Mutating a nanobody against an RNA-binding S4 domain-containing protein

The starting design is a nanobody that lays its CDR3 loop alongside a strand of its target, an RNA-binding S4 domain-containing protein. All structures here are computed, so every effect on binding is a prediction rather than a measurement.

Target sequence: MEKIYLRDDYIKLGQALKAAGLVESGVDAKFVIQDGLVKVNGQIEMQRGKKLHHGDILEFEGNQIEIVSGS

Starting nanobody: DVQLVESGGGLVQPGGSLRLSCVASGFTFSSNYMGWVRQAPGKGLEWVSDISYGGSTDYADSVKGRFAISRDNAKNTLYLQMNRLKPEDTAVYYCARHSMPGVIVFGRGGGIAGQGTQVTVSS

Predicted starting complex, target first:
């Protein structure tokens, strides 16, 4: 399972997709999230501004990515 | 392909010093935010230090004043000078490339692509 390591406490869902290289831009992230193609912790998430914290798992196009936070 | 090759670890007594190196390839090193993370036995990854494209540095509180991160863009090399080492600094140290400042993507993103280098601080 791929992981996103954060220096800070959270990352917004749209930023996480872009950081992982799953979308090319924030506009692309908006489209895929609004189309119901992204899950957070097994549930479809429709808000690109959703804050993901340590232990949250996002899913898109068969990729699962765990958020890991901790300085 | 992104490659990060860490070196410079070893066994050292408390109070000792080590200098870690990371040679990077497969991306434009000078355009990337770089850093060091570490993993102590039985623990998760811990952020240690990072350095911006322009050389601005930041450090975890636990290492401030003891560690110094630097980069040599001409050699595609990241460094970590570790002084006054303590047993709690014992860990595998990984060179990391940030996808964006403060964000490292493991695996497919190439954020941590190396094997790491073991640092052991023991009497």
């Amino acid at each position: 399972m791929e992981k996103i390591y954060l220096r800070d406490d959270y990352i917004k869902l749209g930023q996480a997709l872009k950081a992982a290289g799953l979308v090319e831009s924030g506009v692309d992230a908006k489209f895929v999230i609004q189309d119901g193609l992204v899950k957070v912790n097994g549930q479809i998430e429709m808000q690109r501004g959703k804050k993901l914290h340590h232990g949250d798992i996002l899913e898109f196009e068969g990729n699962q990515i765990e958020i890991v936070s901790g300085s | 392909d992104v490659q990060l090759v860490e070196s410079g670890g070893g066994l050292v007594q408390p109070g000792g010093s080590l200098r870690l190196s990371c040679v990077a390839s497969g991306f434009t090193f000078s355009s990337n935010y770089m850093g060091w993370v570490r993993q102590a036995p039985g623990k998760g990854l811990e952020w240690v230090s990072d350095i911006s494209y322009g050389g601005s540095t930041d450090y975890a509180d636990s290492v401030k004043g003891r560690f110094a991160i630097s980069r040599d863009n001409a050699k595609n090399t990241l460094y970590l000078q570790m002084n006054r080492l303590k047993p709690e600094d014992t860990a595998v140290y990984y060179c990391a490339r940030h996808s964006m400042p403060g964000v490292i993507v493991f695996g497919r993103g190439g954020g941590i692509a190396g094997q790491g280098t073991q640092v052991t601080v023991s009497s």

Numbering runs sequentially along each chain, with no antibody scheme. CDR3 residues Gly102, Ile104 and Phe106 form backbone hydrogen bonds with target Arg7, Tyr5 and Lys3, respectively. Nearby loop residues reach target Ala19 in a helix, while framework residues Val37, Leu45 and Trp47 gather around target Tyr5.

The first step puts leucine in place of nanobody Ser99, which touches target Ala19 and hydrogen-bonds to its backbone. The mutation is predicted to weaken binding greatly. No reliable pose emerges, perhaps because leucine is bulkier and lacks the hydroxyl.

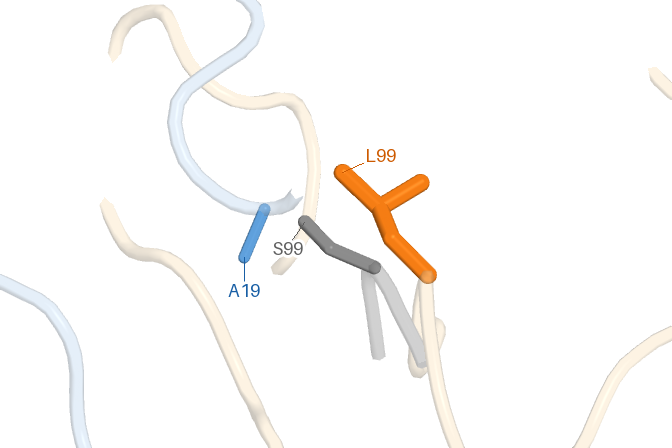
Leucine in place of Ser99 near target Ala19, with the old side chain gray, the new one orange and the target blue. These views use one predicted model apiece and draw its polar contacts as dashes; a bond that most other predictions lack is treated as absent in the text.

Next comes leucine in place of Phe106, which lies against target Lys3 and Tyr5. This is computed to be highly favorable, and the variant becomes the current lead. Leucine keeps both contacts and the backbone bond, while nanobody Ser99 eases away from target Ala19. The contacts do not explain the gain, though leucine may fit the strand more comfortably.

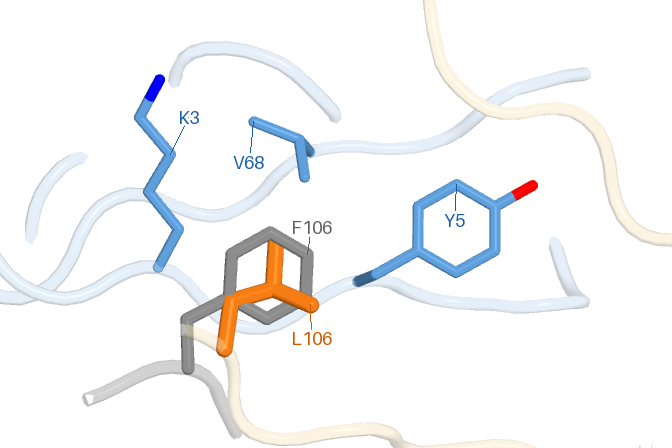
Leucine in place of Phe106, with target Lys3, Tyr5 and Val68.

Valine in place of the new Leu106 shortens the side chain that meets target Lys3 and Tyr5. It comes out behind in the prediction. The backbone bond survives, but packing against Lys3 is lost, and nanobody Trp47 and Ile104 each give up an interaction with Tyr5. Valine probably lacks the reach.

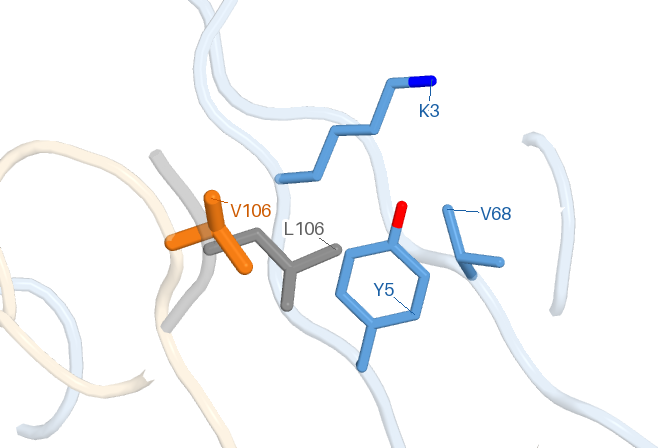
Valine in place of Leu106, with target Lys3, Tyr5 and Val68.

The current lead then receives leucine in place of Val103, which nestles against target Leu6 and Ile11. This variant is predicted to bind far worse. Its placement is uncertain, but that hydrophobic patch may have little spare room.

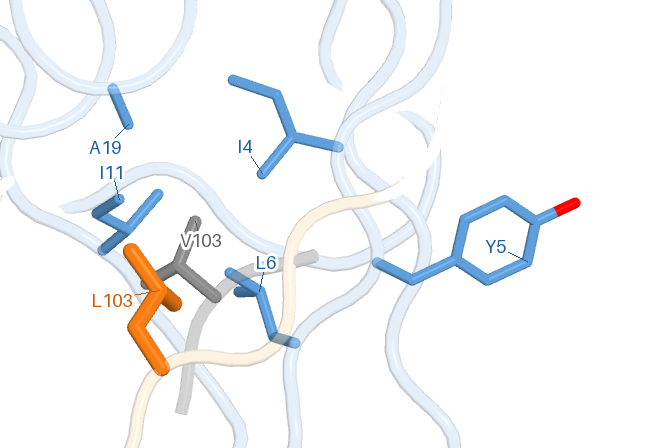
Leucine in place of Val103, near target Leu6 and Ile11.

In CDR2, tyrosine goes in place of Asp50, the salt-bridge partner of target Arg7. The change is computed to be strongly unfavorable, and no dependable pose results. Loss of the charge pair is a likely cause.

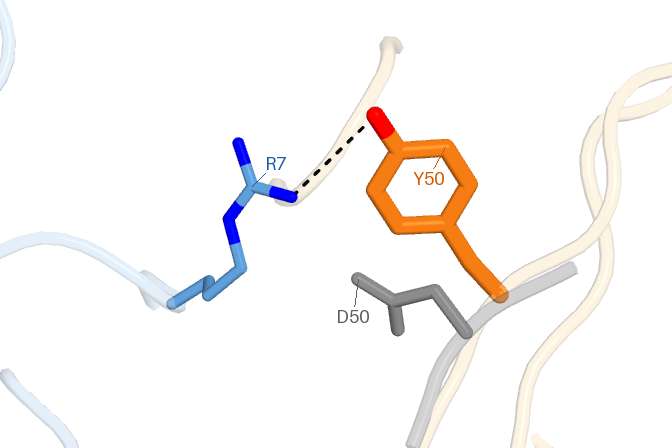
Tyrosine in place of Asp50, beside target Arg7.

One step combines aspartate in place of Ser99, now only grazing target Ala19, with valine in place of Ile104, which pairs with and leans on target Tyr5. The pair comes out far behind in the prediction. With no trustworthy structure, neither mutation can be singled out.

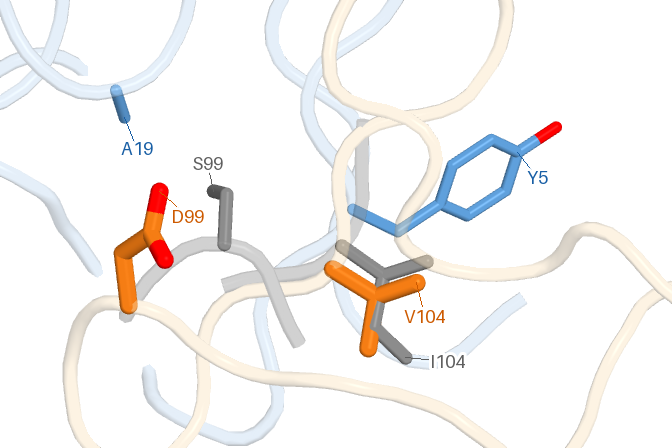
Aspartate in place of Ser99 and valine in place of Ile104, with target Tyr5 and Ala19.

Tyrosine in place of Val103 brings an aromatic ring to the contact with target Leu6 and Ile11. It is predicted to weaken binding sharply. As with leucine, the complex cannot be modeled confidently, which suggests a size limit here.

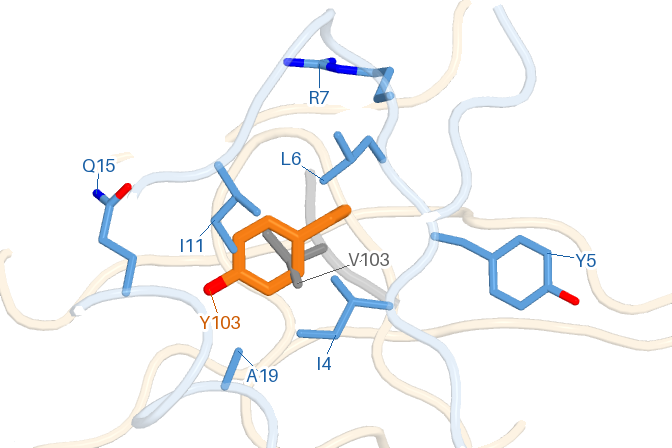
Tyrosine in place of Val103, near target Leu6, Ile11 and Gln15.

Leucine in place of Pro101, which brushes target Arg7, accompanies phenylalanine in place of Leu106, the neighbor of target Lys3 and Tyr5. Together they are computed to be very unfavorable, leaving no clear pose. Restoring phenylalanine undoes an earlier gain and probably contributes, but the effect of losing proline is not isolated.

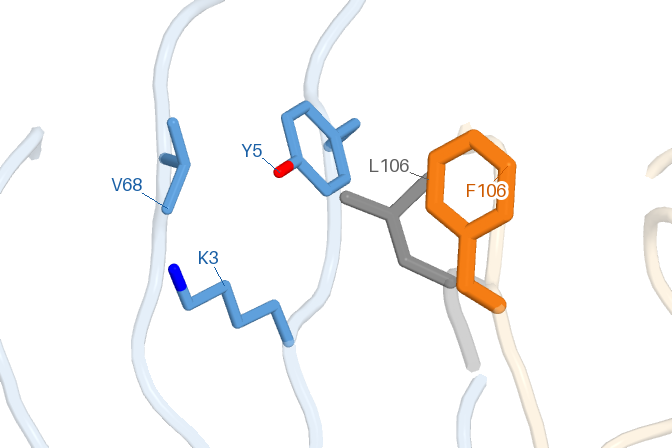
Phenylalanine in place of Leu106, with target Lys3, Tyr5 and Val68.

Tryptophan in place of Asp50 revisits the salt bridge to target Arg7. The variant is predicted to bind much worse. The ring hardly meets the arginine, and as with tyrosine, lost charge or added bulk could be responsible.

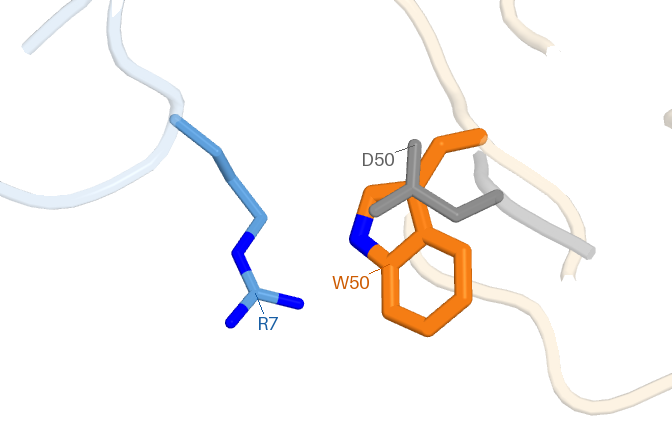
Tryptophan in place of Asp50, beside target Arg7.

Histidine goes in place of Leu106, against target Lys3 and Tyr5, and comes out far behind in the prediction. Nanobody Ser99 regains its hold on target Ala19, but packing against Lys3 disappears, as does the hydrogen bond from nanobody Trp47 to Tyr5. A polar ring seems a poor substitute for leucine's aliphatic shape.

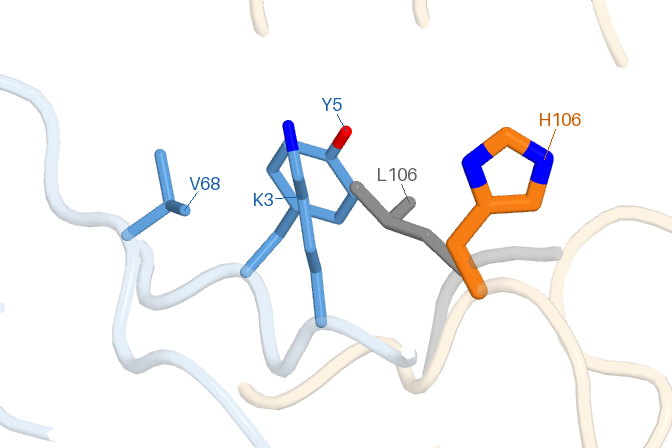
Histidine in place of Leu106, with target Lys3, Tyr5 and Val68.

Aspartate in place of Ser99, at the edge of target Ala19, is now paired with tyrosine in place of Val103, which contacts target Leu6 and Ile11. This is predicted to weaken binding severely. The pose is unresolved, as it is with tyrosine alone, so little can be learned about aspartate.

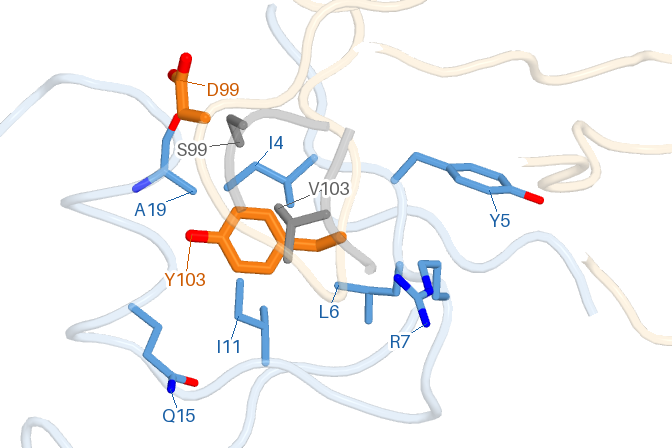
Aspartate in place of Ser99 and tyrosine in place of Val103, near target Leu6, Ile11 and Ala19.

Another step puts serine in place of Tyr53, a CDR2 residue with no lasting target contact, and tyrosine in place of Val105, which rests on target Ala19. The variant is predicted to bind better and becomes the current lead, carrying both mutations alongside Leu106. Tyr105 spans target Glu2, Ala19 and Ala20 and hydrogen-bonds to Glu2, while nanobody Ser99 recovers its bond and packing with Ala19. Bridging strand and helix plausibly helps, although Ser53 may also contribute.

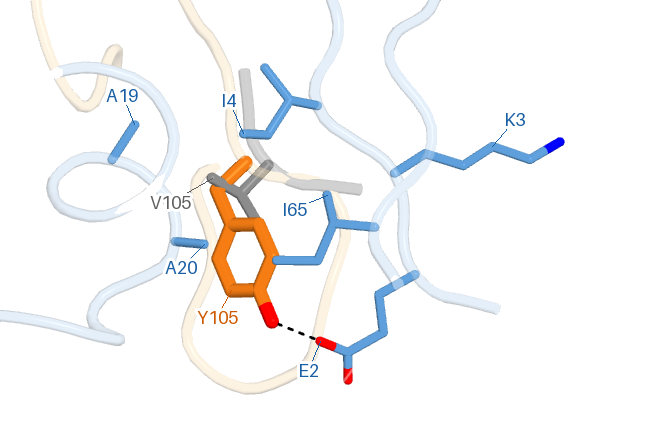
Tyrosine in place of Val105, near target Glu2, Ala19 and Ala20.

From this lead, leucine in place of Val103 alters the contact with target Leu6 and Ile11, and arginine in place of Tyr105 alters that with target Glu2, Ala19 and Ala20. The combination is computed to be highly unfavorable and yields no convincing pose. Leucine's earlier showing could account for this, leaving arginine's role open.

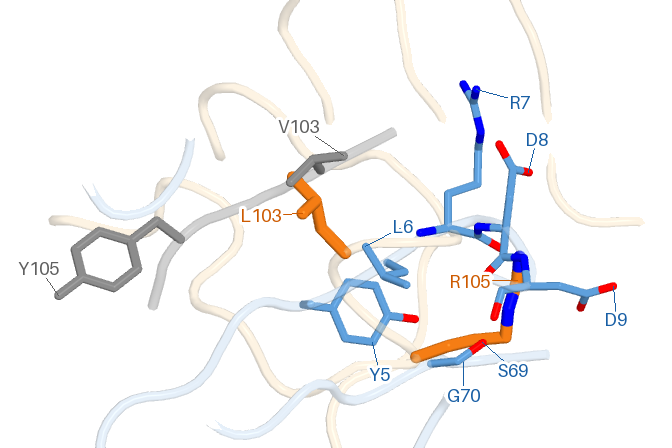
Leucine in place of Val103 and arginine in place of Tyr105, overlaid on the earlier design's pose, with target Tyr5 through Asp9.

Valine in place of Ile104, on target Tyr5, comes with glutamate in place of Leu106, on target Lys3 and Tyr5. The result is predicted to bind far worse. Glutamate adds hydrogen bonds to both neighbors, and nanobody Asp58 gains a salt bridge to target Arg7, but Val104 keeps only its backbone bond. The new polar contacts may not repay the lost packing and the cost of partly burying a charge.

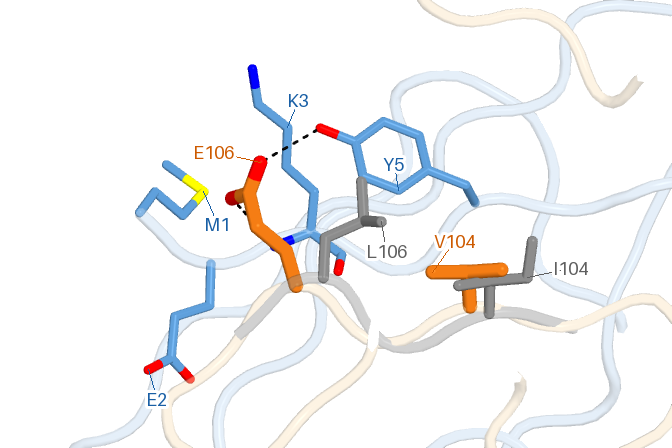
Valine in place of Ile104 and glutamate in place of Leu106, near target Lys3 and Tyr5.

Glutamate in place of Pro101 changes a residue that only skims target Arg7. It comes out far behind in the prediction. Glutamate finds no stable partner, so contacts explain little; proline may instead help shape the loop.

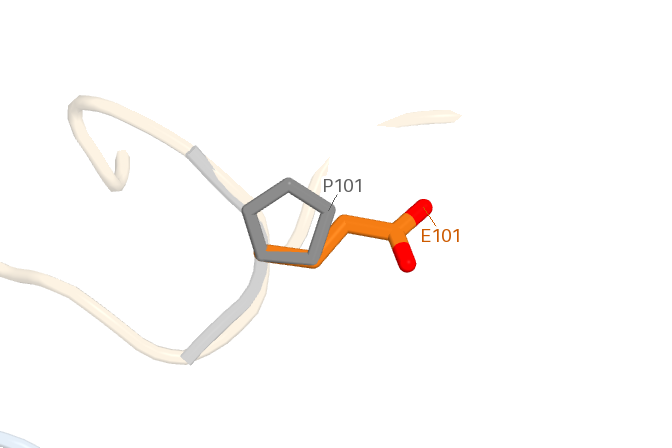
Glutamate in place of Pro101, with no target residue close enough to draw.

Threonine in place of Gly102, whose backbone bonds to target Arg7, joins tyrosine in place of Val103, next to target Leu6 and Ile11. The mutations are predicted to weaken binding greatly, and the pose is uncertain. Threonine might strain the loop, but tyrosine alone already has such an effect.

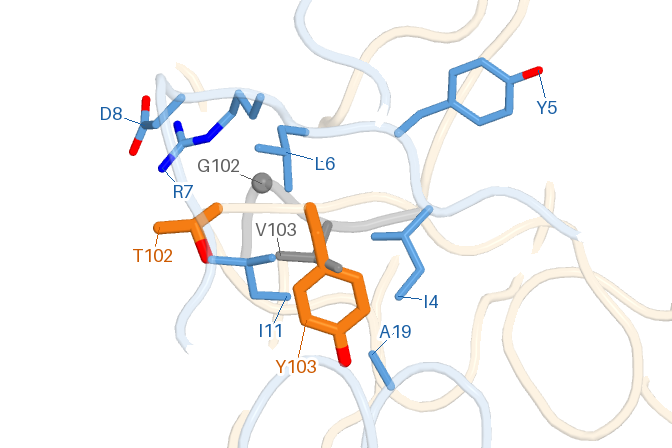
Threonine in place of Gly102 and tyrosine in place of Val103, near target Leu6, Arg7 and Ile11.

Valine in place of Tyr105, which spans target Glu2, Ala19 and Ala20, is combined with aspartate in place of Leu106, beside target Lys3 and Tyr5. This is computed to be strongly unfavorable. Valine touches the same residues without the hydrogen bond, and aspartate loses the packing against Lys3. Nanobody Met100 also leaves target Gln15, while nanobody Ile112 reaches Tyr5. Either mutation could contribute to the decline.

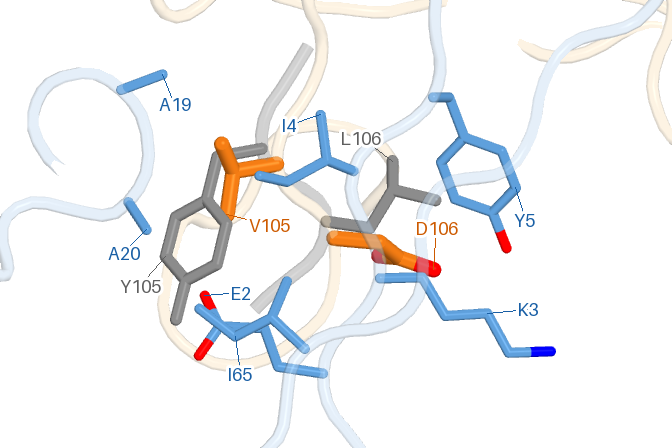
Valine in place of Tyr105 and aspartate in place of Leu106, near target Glu2, Lys3, Tyr5 and Ala19.

The best design overall has serine in place of Tyr53, tyrosine in place of Val105 and leucine in place of Phe106. It is predicted to bind far better than the starting nanobody, and its interface is modeled with confidence.

Final nanobody: DVQLVESGGGLVQPGGSLRLSCVASGFTFSSNYMGWVRQAPGKGLEWVSDISSGGSTDYADSVKGRFAISRDNAKNTLYLQMNRLKPEDTAVYYCARHSMPGVIYLGRGGGIAGQGTQVTVSS

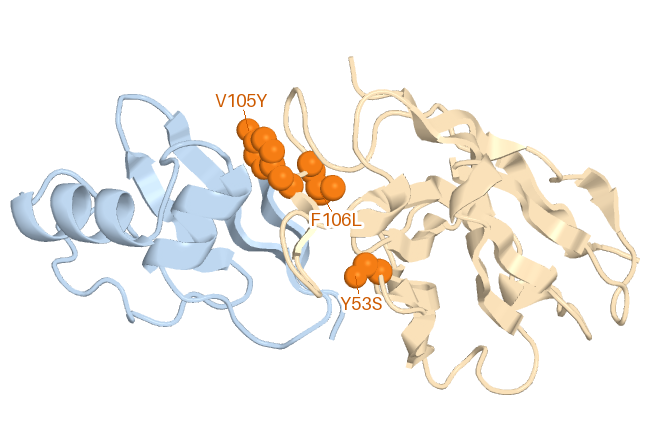
The final complex, with the target pale blue, the nanobody pale orange and the mutated side chains as orange spheres.

For this target, the predictions favor a CDR3 whose backbone pairs with target Arg7, Tyr5 and Lys3 through positions 102, 104 and 106, supported by framework Leu45 and Trp47 around Tyr5. The clearest side-chain preferences are leucine at 106 across target Lys3 and Tyr5, compact valine at 103 against target Leu6 and Ile11, aspartate at 50 opposite target Arg7, small polar serine at 99 by target Ala19, and proline at 101. Tyrosine at 105, reaching from target Glu2 to the helix, also appears favored, as do Ile104 and Gly102, though that evidence comes only from paired mutations. The predictions argue against added bulk at 99 or 103, aromatic rings at 50, glutamate at 101, and shorter, aromatic or probably acidic side chains at 106.